Shaping a nanobody against a Vagococcus ASCH domain

How can a nanobody grip a surface that mixes acidic side chains, greasy patches and the backbone of a strand? Each kind of chemistry calls for a different partner, and all must be reached at once. This is the problem posed by our target, an ASCH domain-containing protein from Vagococcus, possibly represented by just one domain. All structures and outcomes here are computed, so they are plausible but experimentally untested.

Target: MTDVIDLWEDFRATSDKSLPLDFTLLQFGNTKEMANDLANLVMTGEKTATSSLVPFNDYRNRKVSEVGDCYLLMGGNKECLAFLQITKTETCSFASITPQFAKEEGDGTFERWLEIHQAYYGHQMTLLGESLQPETKLHCEWFNVIHDLRN

Starting nanobody: QVQLQESGGGLVQAGGSLRLSCAASGRLSLVNAIGWFRQAPGKEREFVAAVYRRNGTTYNADSVKGRFTISRDNAKNTVSLQMNSLKPEDTAVYYCAARLLRWRGGPPKYYWGQGTQVTVSS

Computed backbone of the complex, before any changes:
């Protein structure tokens, strides 16, 4: 398999952008099939955002993305698909999520987004001994594909 | 599996110099930086210096800036720390560390050497 650090450095050397030295490995979803589906949405431009649950991030002492952070997007078979860069971050409440953000996260409709994230974030909140509330905070991140690695 | 072997520690007078070396072997393709941390008795492990893999960019902690120089020998897969103008407060166990690419949301991943003692006497 290709050395991913060499791919990053070669891209940085030819880019007209100021890019950080570091990047992080990224797979969306927790199954091979979901990872492939979500990565395809990124590669088609349909998925340009992602969210995470602030109370759960805090509980795990999990560092969240900052603007400028870069990722190597990998598919479900660990194939290298693209370099991404975070362009915007925002802390929002669960109740403030819009149909536009649901589309940007790749879920198509707000109703579909809500169905998925009530279940997902609801479960995470129960692990904390709490329940998901309208004011529960999310960390929202937007990104661009800055380099397509597919042939 | 990354293996790191430190050498070059010892006892030195204040104001003196010492050169630490770290030989790296194993699966280095995910290693994006190699560097040094140190831990004095009763204190937390602290960053000293690092060199990034391909472009050779170096970073030093403020406490050692201007005194310590990290360098990399790609032919030997070694990273060296030249320590000049040593002070008693530089006394510590010095650990070579290799930092790996991590998964988003996962913990930072490091491989560590066993450490080498540096003692600076007055």
């Amino acid at each position: 398999m290709t050395d991913v650090i060499d791919l990053w450095e070669d891209f940085r050397a030819t880019s007209d952008k100021s890019l950080p030295l570091d990047f992080t490995l990224l797979q969306f979803g927790n199954t091979k099939e979901m990872a492939n589906d979500l990565a395809n949405l990124v590669m088609t431009g349909e998925k340009t955002a992602t969210s995470s649950l602030v109370p759960f991030n805090d509980y795990r002492n999990r560092k969240v993305s900052e603007v400028g952070d870069c990722y190597l997007l990998m598919g479900g078979n660990k194939e290298c698909l693209a370099f991404l860069q975070i362009t915007k971050t925002e802390t929002c409440s669960f109740a403030s999520i819009t149909p536009q953000f649901a589309k940007e996260e790749g879920d198509g409709t707000f109703e579909r987004w809500l169905e998925i994230h009530q279940a997902y974030y609801g479960h995470q909140m129960t692990l904390l001994g709490e329940s998901l509330q309208p004011e529960t905070k999310l960390h929202c991140e937007w990104f661009n594909v800055i380099h397509d690695l597919r042939n | 599996q990354v293996q790191l072997q430190e050498s070059g520690g010892g006892l030195v007078q204040a104001g003196g110099s010492l050169r630490l070396s770290c030989a790296a072997s194993g699966r280095l393709s995910l290693v994006n930086a190699i560097g040094w941390f140190r831990q004095a008795p009763g204190k937390e492990r602290e960053f000293v210096a690092a060199v990034y893999r391909r472009n050779g960019t170096t970073y030093n902690a403020d406490s050692v800036k201007g005194r310590f120089t990290i360098s990399r020998d790609n032919a030997k897969n070694t990273v060296s720390l030249q320590m000049n103008s040593l002070k008693p407060e530089d006394t510590a166990v010095y650990y070579c560390a290799a930092r790996l690419l991590r998964w988003r949301g996962g913990p930072p991943k490091y491989y560590w050497g066993q450490g080498t003692q540096v003692t600076v006497s007055s």

Numbering runs sequentially along each chain, not by an antibody scheme. Mutations are always in the nanobody, whose binding loops are CDR1, CDR2 and CDR3. Each candidate is made from and compared with the template, the best design so far.

Problem. What happens with threonine in place of both Ser29 and Ala33 in CDR1?

Solution. Predicted binding is stronger, and this candidate becomes the template. Ser29 only grazes target Asp3 and Ile5, whereas Thr29 packs against Asp3, perhaps helped by its extra methyl group. Position 33 makes no lasting contact either way. The gain comes although binder Arg53 leaves target Ile5 and binder Tyr59 leaves target Leu21.

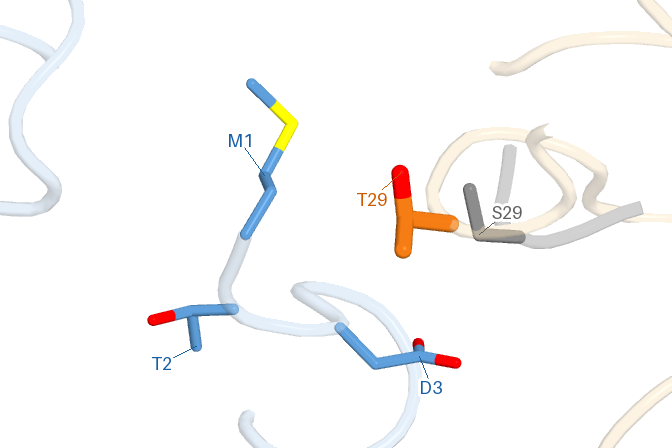
Threonine in place of Ser29 beside target Met1, Thr2 and Asp3, with the old side chain gray, the new orange and target residues blue. Throughout, dashed lines are the polar contacts of just the one model drawn; the text goes by what most predictions agree on, which may be fewer bonds.

Problem. What about lysine in place of Thr29, with phenylalanine in place of Leu101 in CDR3?

Solution. Predicted binding is much weaker. Lys29 trades packing on target Asp3 for glancing contact. Phe101 meets the same hydrophobic patch as leucine, target Ile5, Phe23 and Leu25, but its ring may fit poorly. Binder Arg54 also switches its salt bridge from target Asp6 to Glu9, which binder Asn55 releases.

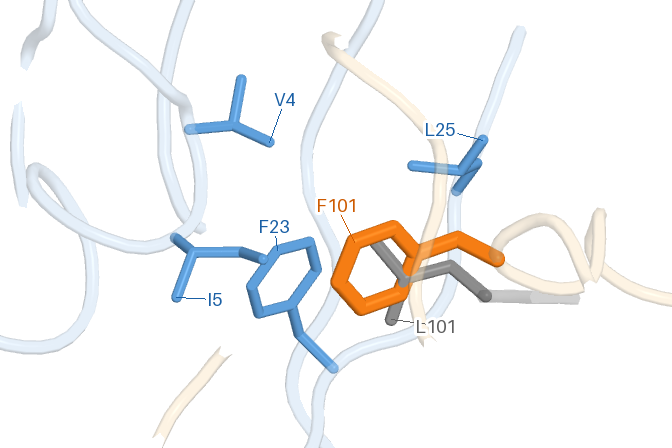
Phenylalanine in place of Leu101, with target Val4, Ile5, Phe23 and Leu25.

Problem. How does glycine in place of Arg27 in CDR1 fare with glutamate in place of Thr57 in CDR2?

Solution. The pair weakens predicted binding. Glycine has no side chain to replace arginine's packing on target Met1, while Glu57 still rests on target Leu21. The lost contact, or a floppier loop, may be responsible.

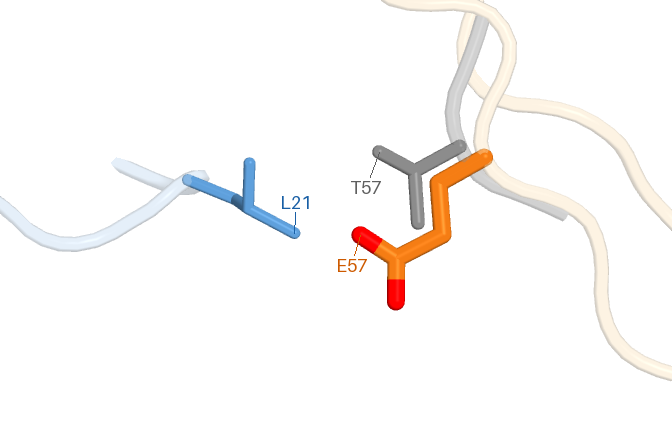
Glutamate in place of Thr57, with target Leu21.

Problem. In CDR3, what follows from lysine in place of Arg102 and histidine in place of Trp103?

Solution. Predicted binding weakens sharply. Lys102 keeps the backbone hydrogen bond to target Leu25 and adds packing on target Thr24. Tryptophan, however, spans target Leu25, Leu26, Gln27, Met74 and Lys78, while the smaller histidine retains only Leu25, the likelier source of the loss.

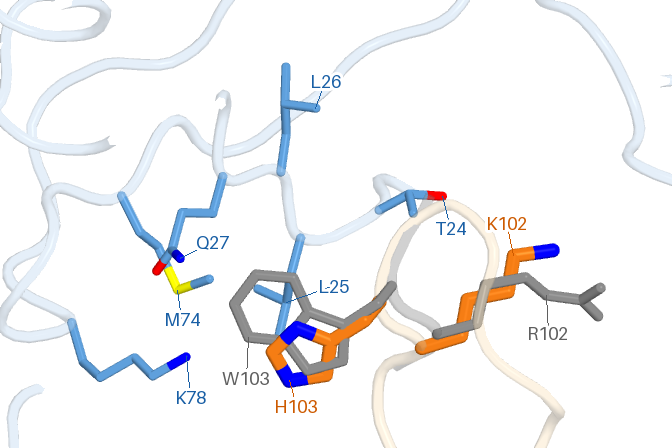
Lysine in place of Arg102 and histidine in place of Trp103, with target Thr24 through Gln27, Met74 and Lys78.

Problem. What does lysine in place of Arg27 do, alongside histidine in place of Arg104 in CDR3?

Solution. Predicted binding is about the same, and the template stays. Lys27 still covers target Met1. His104 preserves the backbone bond to target Leu25 and packing on target Leu26 and Tyr71. It gives up a salt bridge to target Glu141, but hydrogen-bonds to Tyr71 and avoids repulsion from target Arg62, so the effects may cancel.

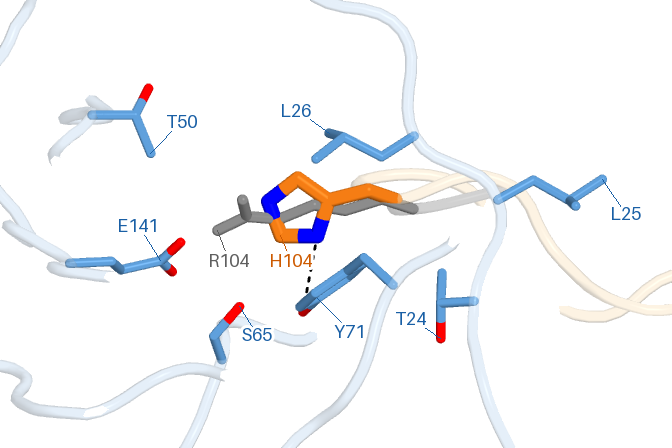
Histidine in place of Arg104, with nearby target residues including Leu26, Tyr71 and Glu141.

Problem. What comes of histidine in place of Arg54 in CDR2 and isoleucine in place of Leu101?

Solution. Much weaker binding is predicted. His54 touches target Ile5 and Glu9 but, being mostly uncharged, lacks arginine's salt bridge to target Asp6. Binder Asn55 also loses its hydrogen bond to Glu9. Ile101 keeps the hydrophobic patch and adds target Thr24, though its different branching could matter too.

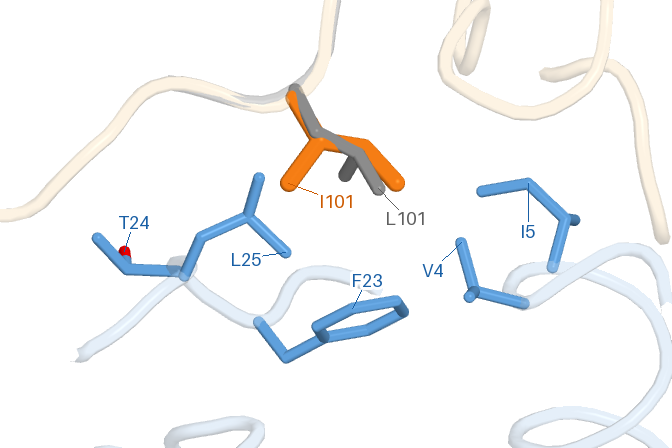
Isoleucine in place of Leu101, with target Val4, Ile5 and Phe23 through Leu25.

Problem. What happens with isoleucine in place of Thr29 and serine in place of Asn55 in CDR2?

Solution. Predicted binding strengthens, making this the new template. Ile29 extends its packing from target Asp3 to Met1 and Thr2, as suits a larger, greasier side chain. Ser55 merely brushes the target, giving up asparagine's hydrogen bond and packing with target Glu9. The wider contact plausibly outweighs that loss, although the mutations are not tested apart.

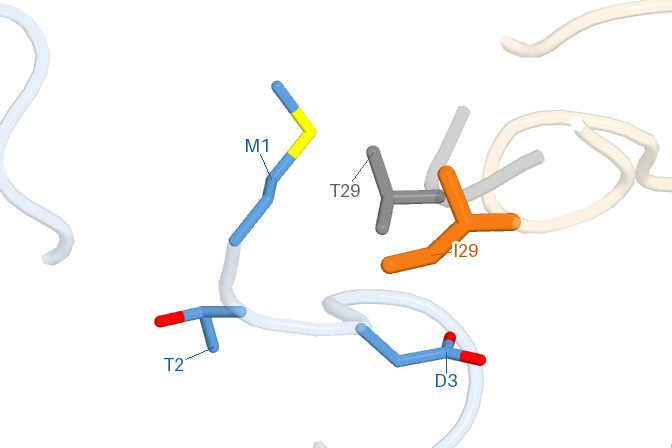
Isoleucine in place of Thr29, with target Met1, Thr2 and Asp3.

Problem. How does CDR2 respond to glycine in place of Tyr52 and valine in place of Arg53?

Solution. Predicted binding is far weaker, and no reliable complex emerges. In the template, Tyr52 lies against target Leu21 and Asp22, hydrogen-bonding to the latter, while Arg53 pairs with target Asp3. Neither replacement can supply those polar side-chain interactions.

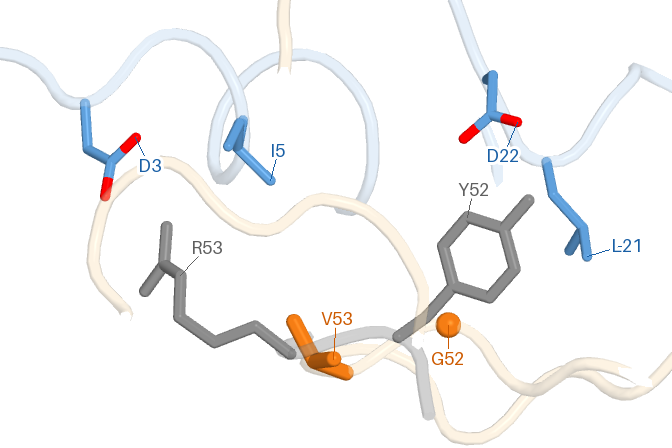
Glycine in place of Tyr52 and valine in place of Arg53, with target Asp3, Ile5, Leu21 and Asp22.

Problem. What if asparagine goes in place of Arg54, and arginine in place of Thr57?

Solution. The result is much weaker predicted binding. Asn54 hydrogen-bonds to target Asp3 and Asp6 but loses the salt bridge, and Arg57 leaves target Leu21 to pair with target Glu9. The nanobody appears to shift: its Phe47 and Tyr52 gain contacts, while CDR1 releases target Met1 and Asp3. The relocated charge seems a poor substitute.

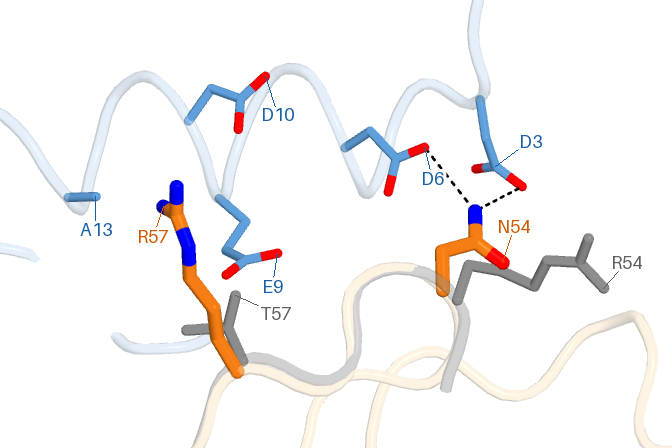
Asparagine in place of Arg54 and arginine in place of Thr57, with the old binder overlaid on the new pose near target Asp3, Asp6 and Glu9.

Problem. What about aspartate in place of Arg54 and histidine in place of Arg102?

Solution. Predicted binding is far weaker, with no trustworthy placement. Aspartate would bring negative charge toward target Asp6 and Glu9, where arginine is complementary. Histidine may also disturb position 102's hold on target Thr24 and Leu25.

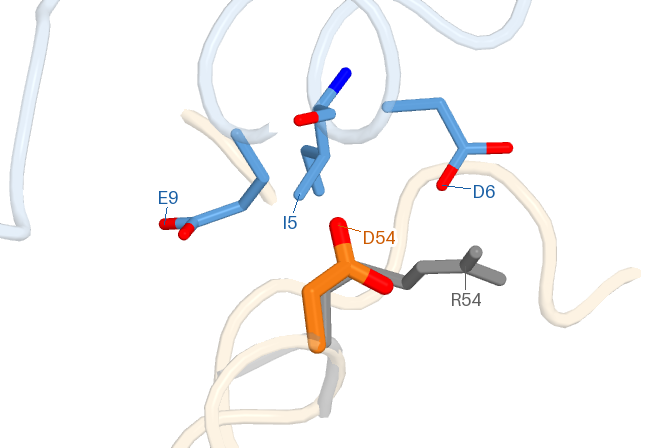
Aspartate in place of Arg54, overlaid on the template's pose beside target Ile5, Asp6 and Glu9.

Problem. How do leucine in place of Arg27 and phenylalanine in place of Arg102 fare?

Solution. They greatly weaken predicted binding and leave the pose uncertain. The arginines pack against target Met1 and Thr24, respectively. Losing both charges may reduce attraction to this acidic target, but no dependable contacts are available to check that.

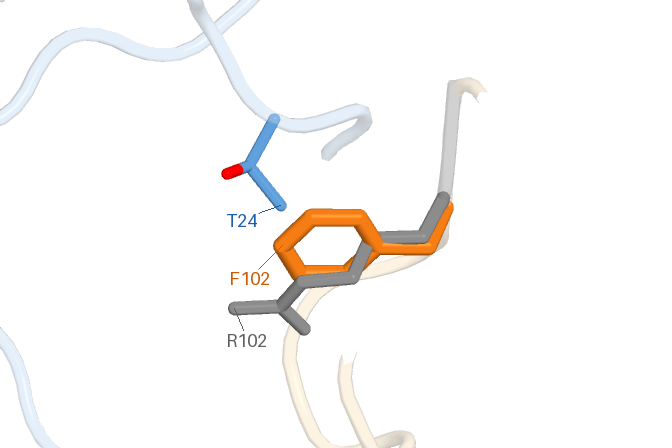
Phenylalanine in place of Arg102, with target Thr24.

Problem. What follows from phenylalanine in place of Ser55 and leucine in place of Arg102?

Solution. Predicted binding is much weaker. Phe55 gains packing on target Glu9, while Leu102 keeps its backbone bond but leaves target Thr24. Nearby contacts reshuffle: binder Arg54 gains a salt bridge to target Asp10, and binder Arg27 and Thr57 lose their packing. No single change clearly explains so large a loss.

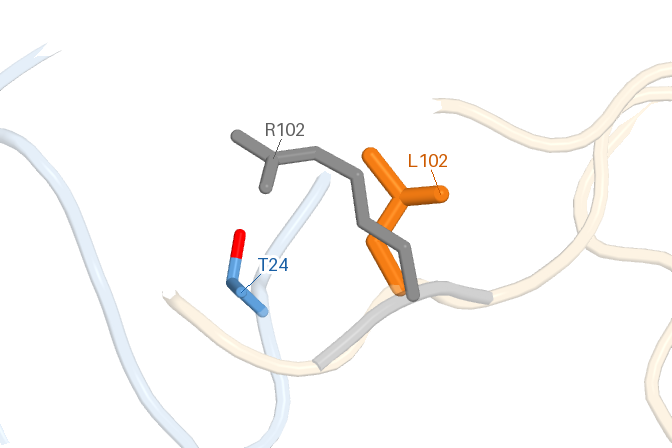
Leucine in place of Arg102, with target Thr24.

Problem. What happens with threonine in place of Leu30 in CDR1 and arginine in place of Trp103?

Solution. Weaker binding is predicted. Position 30 only skims target Ile5 either way. Arg103 retains just target Leu25 from tryptophan's broad footprint and brings positive charge near target Lys78. As with histidine, losing the large ring system probably costs packing.

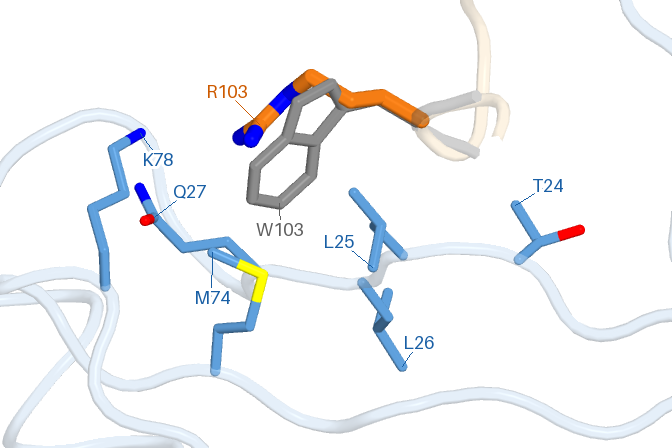
Arginine in place of Trp103, with target Thr24 through Gln27, Met74 and Lys78.

Problem. What comes of methionine in place of Tyr52 and isoleucine in place of Leu101?

Solution. Predicted binding becomes far weaker. Met52 keeps target Leu21 but loses target Asp22, having no hydroxyl to offer it. Ile101 holds target Phe23 and Leu25 but here misses Ile5. Both losses may contribute.

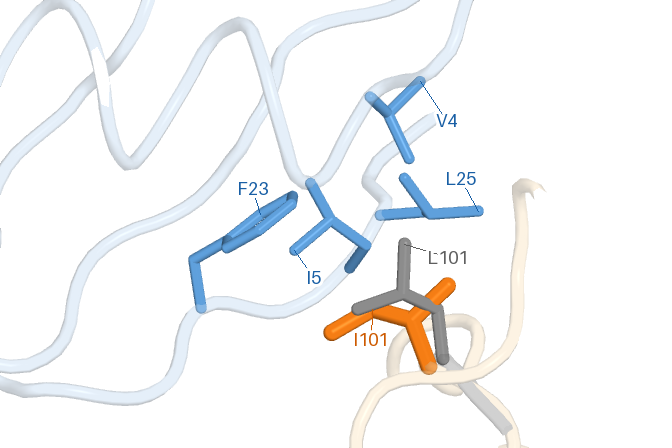
Isoleucine in place of Leu101, with target Val4, Ile5, Phe23 and Leu25.

Problem. What about lysine in place of Leu30 and serine in place of Thr57?

Solution. Predicted binding is weaker. Lys30, like leucine, scarcely meets target Ile5. Ser57 loosens the contact with target Leu21, plausibly for want of threonine's methyl group. Binder Arg27 and Arg54 also lose packing on target Met1 and Asp6, respectively.

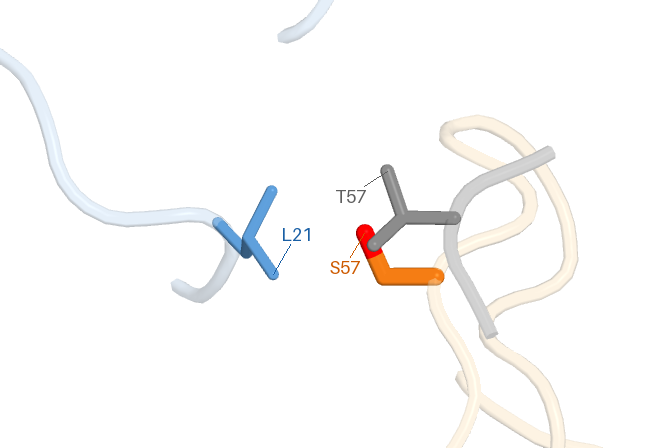
Serine in place of Thr57, with target Leu21.

Problem. How does valine in place of Ile29 fare with arginine in place of Leu101?

Solution. Far weaker binding is predicted, without a credible pose. Valine shortens the side chain covering the target's N-terminus. Arginine would push a charge into target Ile5, Phe23 and Leu25, probably the greater cost.

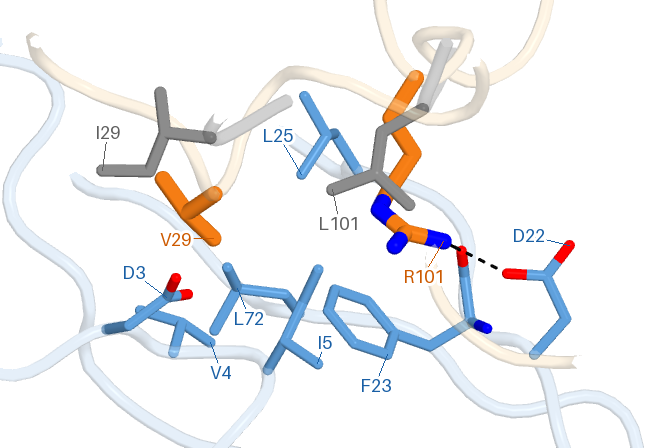
Valine in place of Ile29 and arginine in place of Leu101, with target residues including Asp3, Ile5, Phe23 and Leu25.

Problem. What happens with valine in place of Ile29 and glutamate in place of Thr57?

Solution. Predicted binding is essentially unchanged, so the template stays. Val29 keeps target Met1 and Asp3 but not Thr2, Glu57 still packs on target Leu21, and binder Arg27 slips off Met1. This tolerance suggests that Arg101 and Gly27 drive the losses in the earlier pairings.

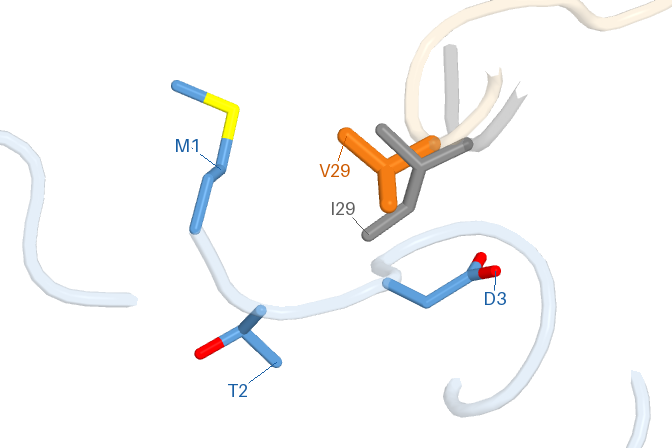
Valine in place of Ile29, with target Met1, Thr2 and Asp3.

The best design carries isoleucine in place of Ser29, threonine in place of Ala33 and serine in place of Asn55. Its predicted binding is much stronger than that of the starting nanobody, with moderate confidence in the modelled interface.

Final nanobody: QVQLQESGGGLVQAGGSLRLSCAASGRLILVNTIGWFRQAPGKEREFVAAVYRRSGTTYNADSVKGRFTISRDNAKNTVSLQMNSLKPEDTAVYYCAARLLRWRGGPPKYYWGQGTQVTVSS

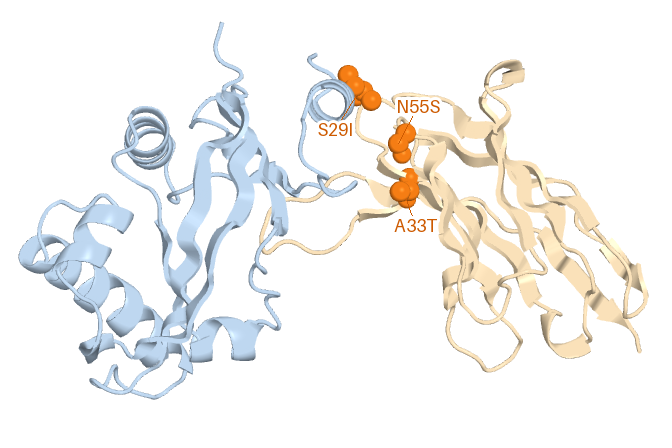
The final complex, with the target pale blue, the binder pale orange and side chains that differ from the start as orange spheres.

What does this target want? Paired mutations limit certainty, but the predictions favor leucine at binder position 101 against target Ile5, Phe23 and Leu25, and tryptophan at 103 across the surface around target Leu26 and Met74. Binder positions 102 and 104 hold target Leu25 through their backbones, with arginine favored at 102 and histidine apparently tolerated at 104.

The target's acids favor the binder's Arg53 at Asp3 and Arg54 at Asp6, and its Tyr52, Asn32 and Arg99 around Asp22. The target's N-terminus suits a branched hydrophobic residue at binder position 29 and a long side chain at 27, while target Leu21 suits more than serine at 57. The predictions argue against placing charge in the hydrophobic patch, replacing the binder's Tyr52 or Trp103, and stripping positive charge from its positions 54 and 102.